Mutations in a minibinder against a Thioalkalivibrio DUF4242 protein

The target, a DUF4242 domain-containing protein or possibly one domain of it: MTTYVIERNLGQVSDAQLQEAAAYSKQVRNERFPDVGWDRSYVVKTDSGLLTFCIYEAESPERVLEHARAANLPADRIHEVVMVVDPEAL

The starting 79-residue minibinder: QSYRERLDSLLSGMGSVSPRMQAAIFMGFLRRYLKAAESDEDAREAVEEAKRALRELVEENPEEDEEAFRGALEFLRSQ

Backbone model:
């Protein structure tokens, strides 16, 4: 199991549209990808629309891509998390 | 908010949304409300409109990645 940060450029979608797409993503994960964990997603605004940073756990980046294709989500950048720096532990 | 109002809010600006994202949005709505449509006429009407919109989306984009539409295609065949 490895943690990934996935960048997704969603374009000009409304909050309601985002929530429905996220609900489908969750359903696809639950039904077909129970081995893929979804911790949370951070949604930020940009000039070109919504950009998400999704925190997933999976066996491989290929498994992340398989889920993204099935859920109709872009996966424009997939980054492996190699370390977490927790200020409280410092 | 009624089922119709929820659907209408999703349809607003939908033409600017990529076909893949439109499919995900419609599938989210359908998966959420399909059960209610068995016993609630307002839900049934909204669900049928969303199915029609999803069919049109798939028909209008025949060259899209079939894997990206696979869940939508499987759902539509079951209807």

The site was a largely helical face of the target, comprising Ala16 to Tyr24, Gln27, Glu31, Arg32 and a patch from Arg69 to Pro74. The binder met it mainly through helix 2, flanked by helix 1, the loop between them and helix 4. All structures and binding effects here came from prediction, and none was measured in a laboratory. Each round mutated the best design so far, called the reference, and was compared with it.

Round 1 tried p.Met27Phe in binder helix 2, where methionine rested on target Tyr24. Checked in silico, it looked like a large downgrade. Phenylalanine still met Tyr24, so a rigid ring may have fitted less well than a flexible chain.

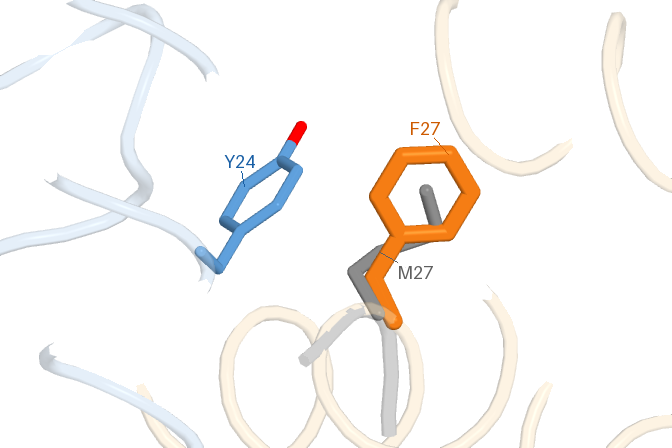
Binder p.Met27Phe beside target Tyr24, with the old side chain gray, the new one orange and target residues blue. Throughout, dashed lines are the polar contacts of just the one model drawn; some don't hold up in repeat predictions, and the text doesn't count them.

Round 2 made p.Phe29Lys in helix 2, at a residue with a backbone hydrogen bond to target Glu20. Predicted affinity decreased sharply. Lysine kept that bond and added a salt bridge to Glu20, while binder Ser12 lost its bond to target Gln17. Removing a hydrophobic ring may have unsettled the binder's fold.

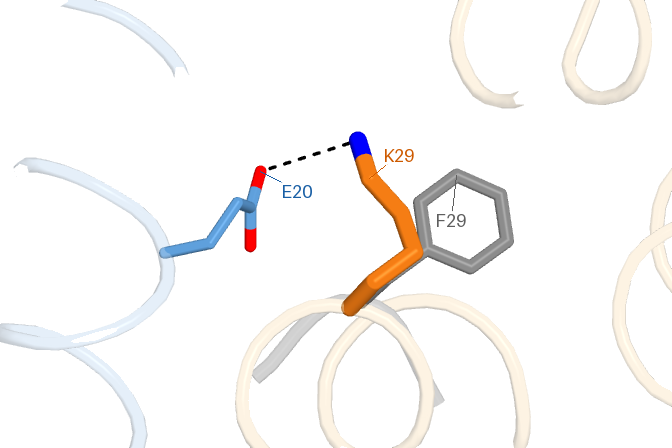
Binder p.Phe29Lys beside target Glu20.

Round 3 tested p.Leu10Phe in helix 1, where leucine lay against target Ala16, Gln17 and Glu20 and made a backbone hydrogen bond with Gln17. Following the mutation, modelled binding was greatly reduced. Those contacts survived, but binder Ser12 lost its bond to Gln17, suggesting that the extra bulk displaced the neighbouring loop.

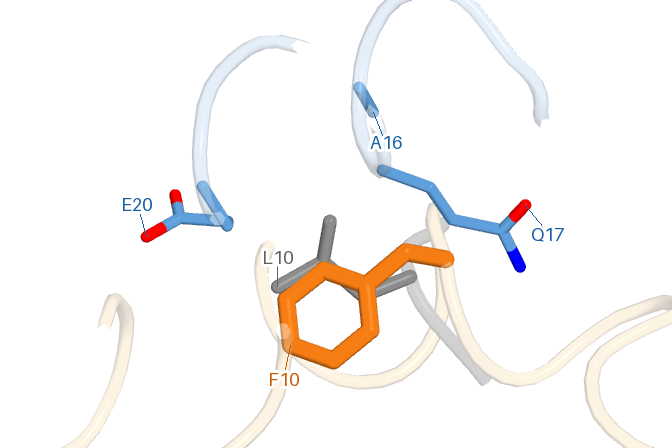
Binder p.Leu10Phe with target Ala16, Gln17 and Glu20.

Round 4 combined p.Leu10Gly + p.Ala23Ile + p.Arg31Gln + p.Arg32Lys. Besides the Leu10 contacts, binder Ala23 grazed target Asn72, Arg31 met target Gln27 and paired with Glu31, and Arg32 paired with target Glu20. Per the prediction, the set appeared to compromise binding. Ile23 reached Asn72, Gln31 bonded to the target's Ala23 backbone and Lys32 kept its salt bridge. The packing at position 10 and the Glu31 pair were lost, though no single cause could be isolated.

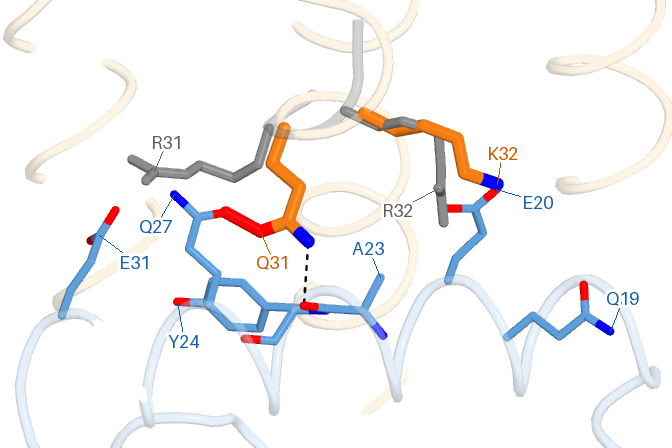
Binder p.Arg31Gln + p.Arg32Lys with target Glu20, Tyr24, Gln27 and Glu31.

Round 5 introduced p.Ile25Phe in helix 2, where isoleucine touched target Gln17. Given this mutation, the model expected about the same binding, and it was not kept. The ring also reached target Val13 and Ala21, but binder Leu10 left target Ala16, so gains and losses perhaps cancelled.

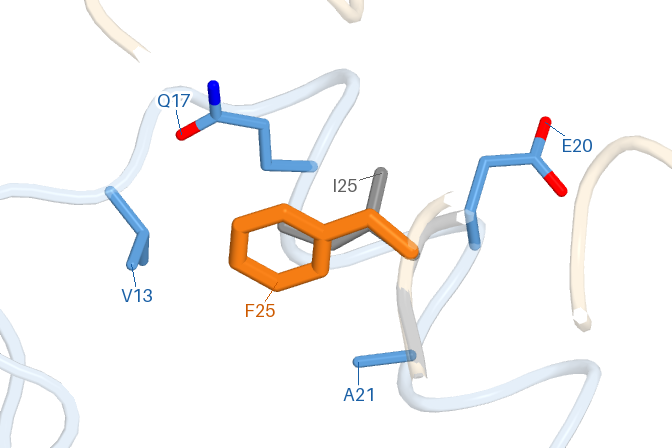
Binder p.Ile25Phe with target Val13, Gln17, Glu20 and Ala21.

Round 6 made p.Val17Leu in the binder loop, where valine touched target Val13. In silico this looked like an upgrade, and it became the reference. Leucine reached target Gln12 as well, and binder Glu74 gained a salt bridge to target Arg32. The longer nonpolar side chain probably covered this edge of the site better.

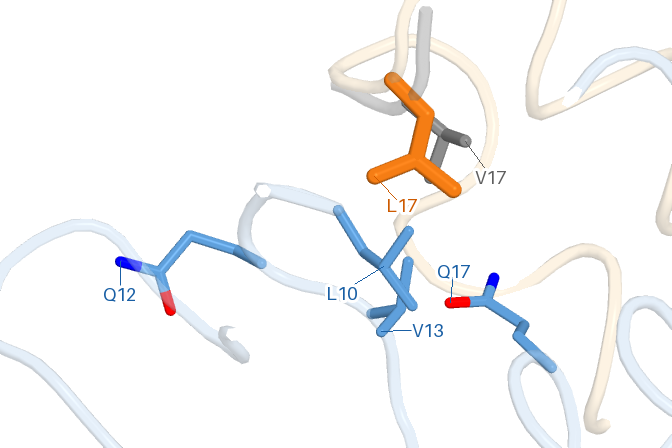
Binder p.Val17Leu with target Leu10, Gln12, Val13 and Gln17.

Round 7 combined p.Arg20Glu + p.Ala24Gly + p.Met27Leu + p.Gly71Arg. Binder Arg20 and Ala24 lay against target Asn72, with Ala24 also on Ala21. Met27 rested on target Tyr24, and Gly71 in helix 4 made only glancing contacts. Computed affinity fell steeply. Glu20 and Leu27 kept their partners, but Gly24 gave up its packing and Arg71 sat near target Arg32. Charge repulsion plausibly contributed.

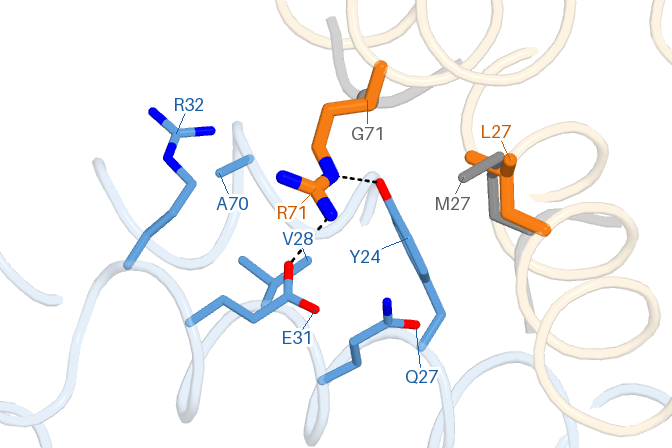
Binder p.Met27Leu + p.Gly71Arg with target Tyr24, Glu31, Arg32 and Ala70.

Round 8 tried p.Ser12Ala in the loop, at a residue with a backbone hydrogen bond to target Gln17. Afterwards, predicted binding was essentially unaltered, and serine stayed. The bond persisted, suggesting that the hydroxyl was dispensable.

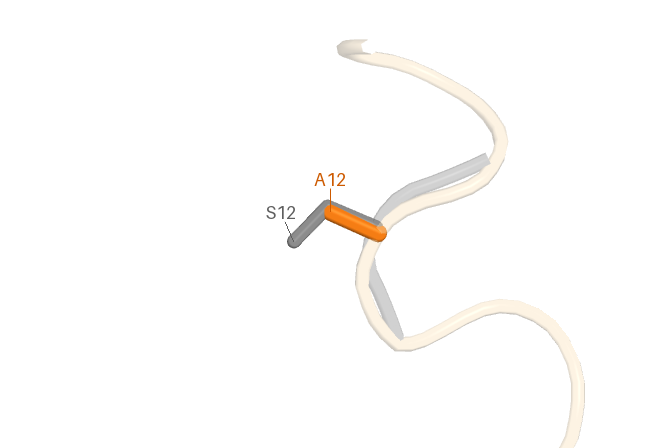
Binder p.Ser12Ala, with no target residue close enough to be drawn.

Round 9 tested p.Arg20Gln + p.Met27Tyr + p.Leu34Ser + p.Phe69Tyr. Binder Arg20 and Met27 met target Asn72 and Tyr24 respectively, Leu34 had no steady partner, and Phe69 brushed Asn72. According to the model, the combination appeared to compromise binding severely. Gln20 and Tyr27 held their contacts, but binder Glu74 lost its salt bridge. The ring at position 27 echoed round 1, although any of the mutations could have contributed.

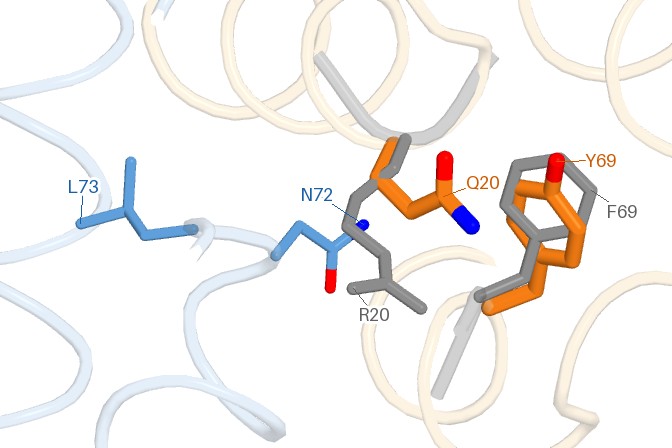
Binder p.Arg20Gln + p.Phe69Tyr with target Asn72 and Leu73.

Round 10 combined p.Leu10Val + p.Met14Leu + p.Arg31Tyr + p.Ser39Thr. Binder Leu10 lay on target Ala16, Gln17 and Glu20, and Met14 grazed Gln17. Arg31 met target Tyr24 and Gln27 and paired with Glu31, while Ser39 had no steady contact. The model expected improved binding, and the whole set entered the reference. Val10 retained its Gln17 bond and Glu20 contact, and Tyr31 stayed on Tyr24 and Gln27 without the salt bridge. Binder Ala24 now touched Tyr24 and Ile25 touched Glu20, while some contacts with the target's Leu10, Gln12 and Ala21 lapsed. Helix 2 may have seated better, but no single mutation could be credited.

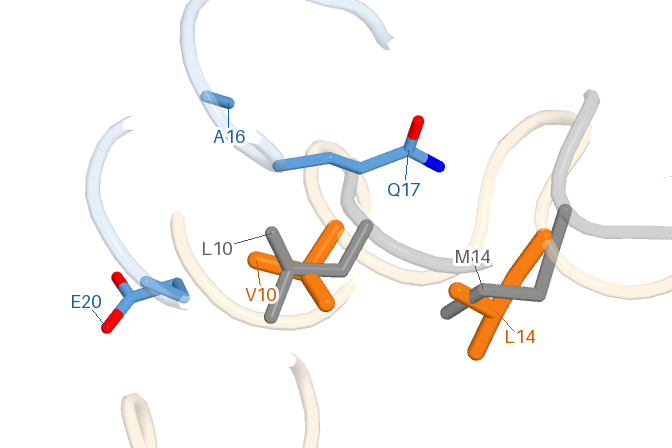
Binder p.Leu10Val + p.Met14Leu with target Ala16, Gln17 and Glu20.

Round 11 made p.Glu67Asn in helix 4, where glutamate formed a salt bridge with target Arg32 and leaned on Arg69. The in silico check indicated a large downgrade. Asparagine only skimmed Arg69 and Asn72, apparently lacking both the charge and the reach for this basic patch.

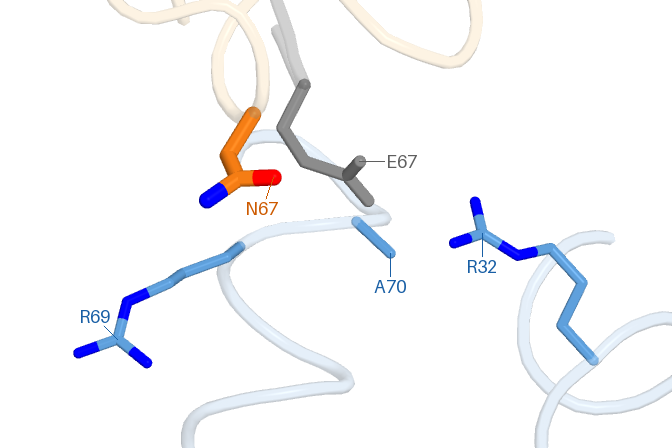
Binder p.Glu67Asn with target Arg32, Arg69 and Ala70.

Round 12 tried p.Arg20Gln alone in helix 2, where arginine lay along target Asn72 and shared a backbone hydrogen bond with it. Predicted affinity dropped markedly. Glutamine kept the bond but not the packing, and binder Glu67 lost its salt bridge. New contacts from binder Arg6 to target Ala16, Gln19 and Glu20 suggested that the binder had shifted.

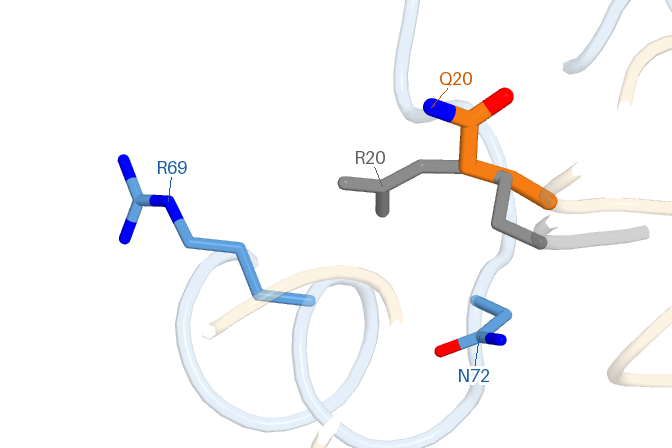
Binder p.Arg20Gln with target Arg69 and Asn72.

Round 13 tested p.Glu67Met, replacing the glutamate that engaged target Arg32 and Arg69. Following the mutation, computed binding was reduced, though less than with asparagine. Methionine preserved the Arg69 contact without the salt bridge, implying that length and charge each helped.

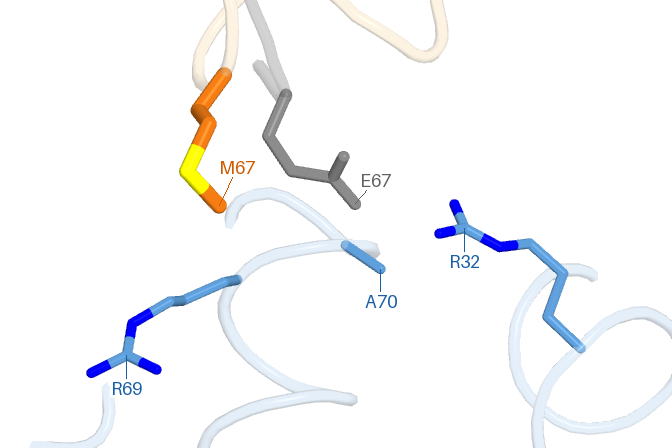
Binder p.Glu67Met with target Arg32, Arg69 and Ala70.

Round 14 combined p.Ser9Val + p.Ala24Glu + p.Ile25Met + p.Gly71Leu. Binder Ser9 brushed target Ser14 and Ala16, Ala24 touched target Tyr24, Ile25 met Gln17 and Glu20, and Gly71 grazed Tyr24. Per the prediction, binding appeared badly compromised. The model could not place the binder reliably, so crowding by a charged residue at position 24 remained only a guess.

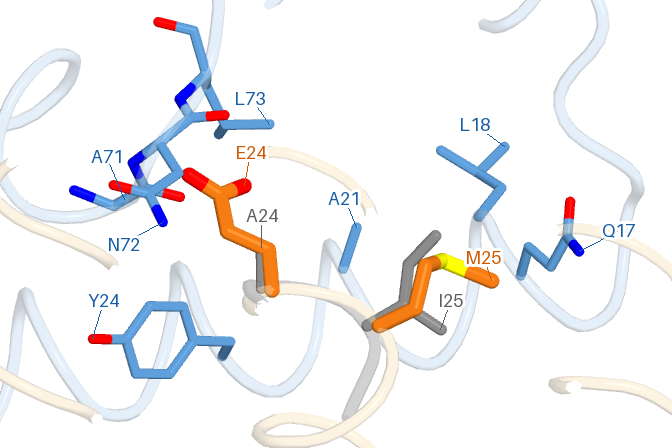
Binder p.Ala24Glu + p.Ile25Met laid onto the reference pose, with target Gln17, Ala21, Tyr24 and Asn72.

Round 15 made p.Arg20Leu, at the arginine that touched and bonded to target Asn72. Given this mutation, the model expected diminished binding. Leucine kept the packing and lost the hydrogen bond, a milder setback than the reverse trade with glutamine. Arginine's long chain and polar tip probably both suited this spot.

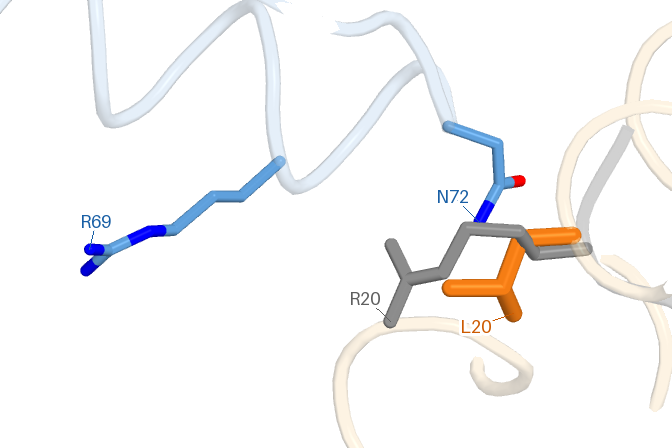
Binder p.Arg20Leu with target Arg69 and Asn72.

Round 16 tried p.Tyr31Phe in helix 2, where tyrosine lay against target Tyr24 and Gln27. Checked in silico, it looked like a wash, and tyrosine was retained. Phenylalanine made the same contacts, so the hydroxyl seemed to add little.

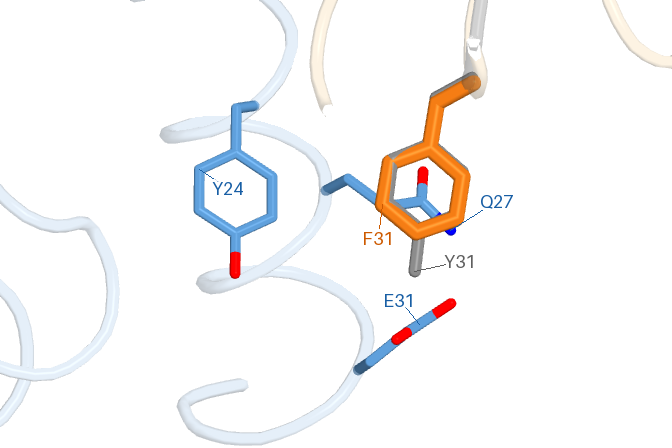
Binder p.Tyr31Phe with target Tyr24, Gln27 and Glu31.

Round 17 repeated p.Ile25Phe, with isoleucine now touching target Gln17 and Glu20. Predicted affinity decreased sharply, unlike in round 5. The ring again met Val13, Gln17 and Ala21, but it left Glu20, and binder Ala24 parted from target Tyr24. The mutations adopted in between had perhaps left less room for it.

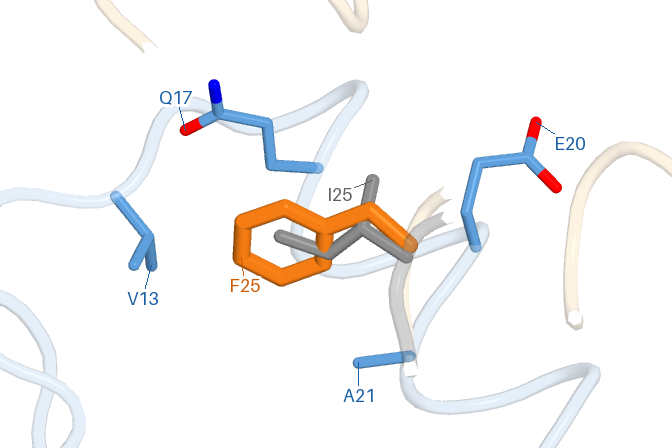
Binder p.Ile25Phe with target Val13, Gln17, Glu20 and Ala21.

Round 18 tested p.Ser12Tyr + p.Ala24Lys + p.Tyr31Phe + p.Tyr33Leu. Binder Ser12 bonded to target Gln17, Ala24 and Tyr31 met target Tyr24, Tyr31 also met Gln27, and Tyr33 brushed Glu20. Following these mutations, modelled binding was greatly reduced, and no trustworthy arrangement emerged. Phe31 had been tolerated alone, so suspicion fell on the others, including another large, charged residue at position 24.

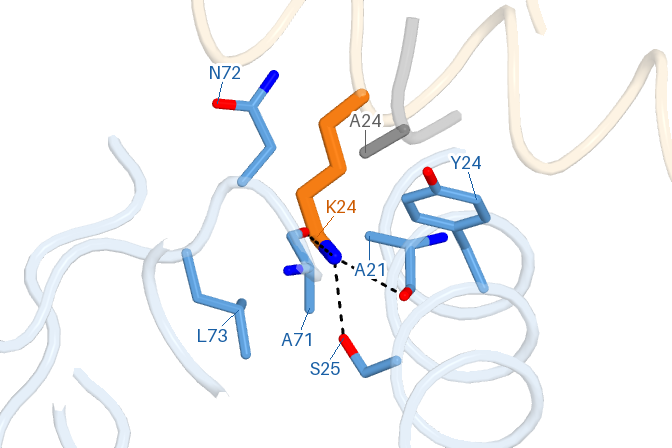
Binder p.Ala24Lys with target Ala21, Tyr24, Ala71 and Asn72.

The best design came from round 10 and carried p.Leu10Val + p.Met14Leu + p.Val17Leu + p.Arg31Tyr + p.Ser39Thr. It was predicted to bind far better than the start, with a confidently modelled interface.

Its sequence: QSYRERLDSVLSGLGSLSPRMQAAIFMGFLYRYLKAAETDEDAREAVEEAKRALRELVEENPEEDEEAFRGALEFLRSQ

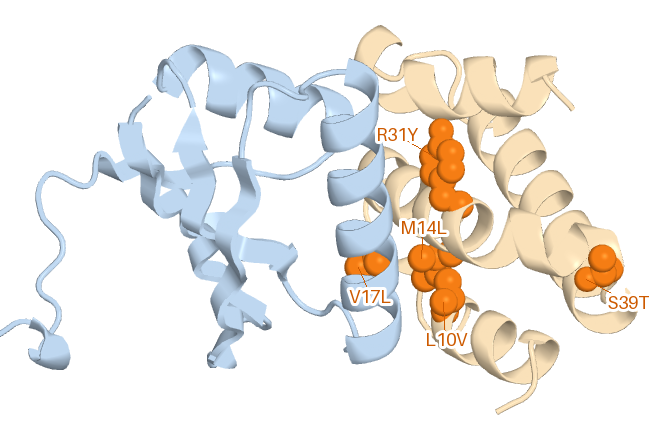
The final complex, with the target pale blue, the binder pale orange and side chains that differ from the start as orange spheres.

The predictions favored a binder that covered target Gln17, Glu20 and Tyr24 with helix 2 and held both edges of the site. At one edge they favored binder Leu17 against target Val13 and a modest aliphatic residue at position 10, with positions 10 and 12 keeping backbone bonds to Gln17. In the middle they favored binder Ile25, flexible Met27 and Phe29, accepted either aromatic tested at 31, and retained Arg32 paired with target Glu20. At the other edge they favored binder Arg20 along target Asn72 and acidic Glu67 facing target Arg32 and Arg69.

They disfavored phenylalanine at binder positions 10 and 27, and at 25 in the final background, as well as lysine at 29 and neutral residues at 20 or 67. Replacing Ala24 or Gly71 also fared poorly, though only in combinations, so keeping those small residues was the more tentative preference.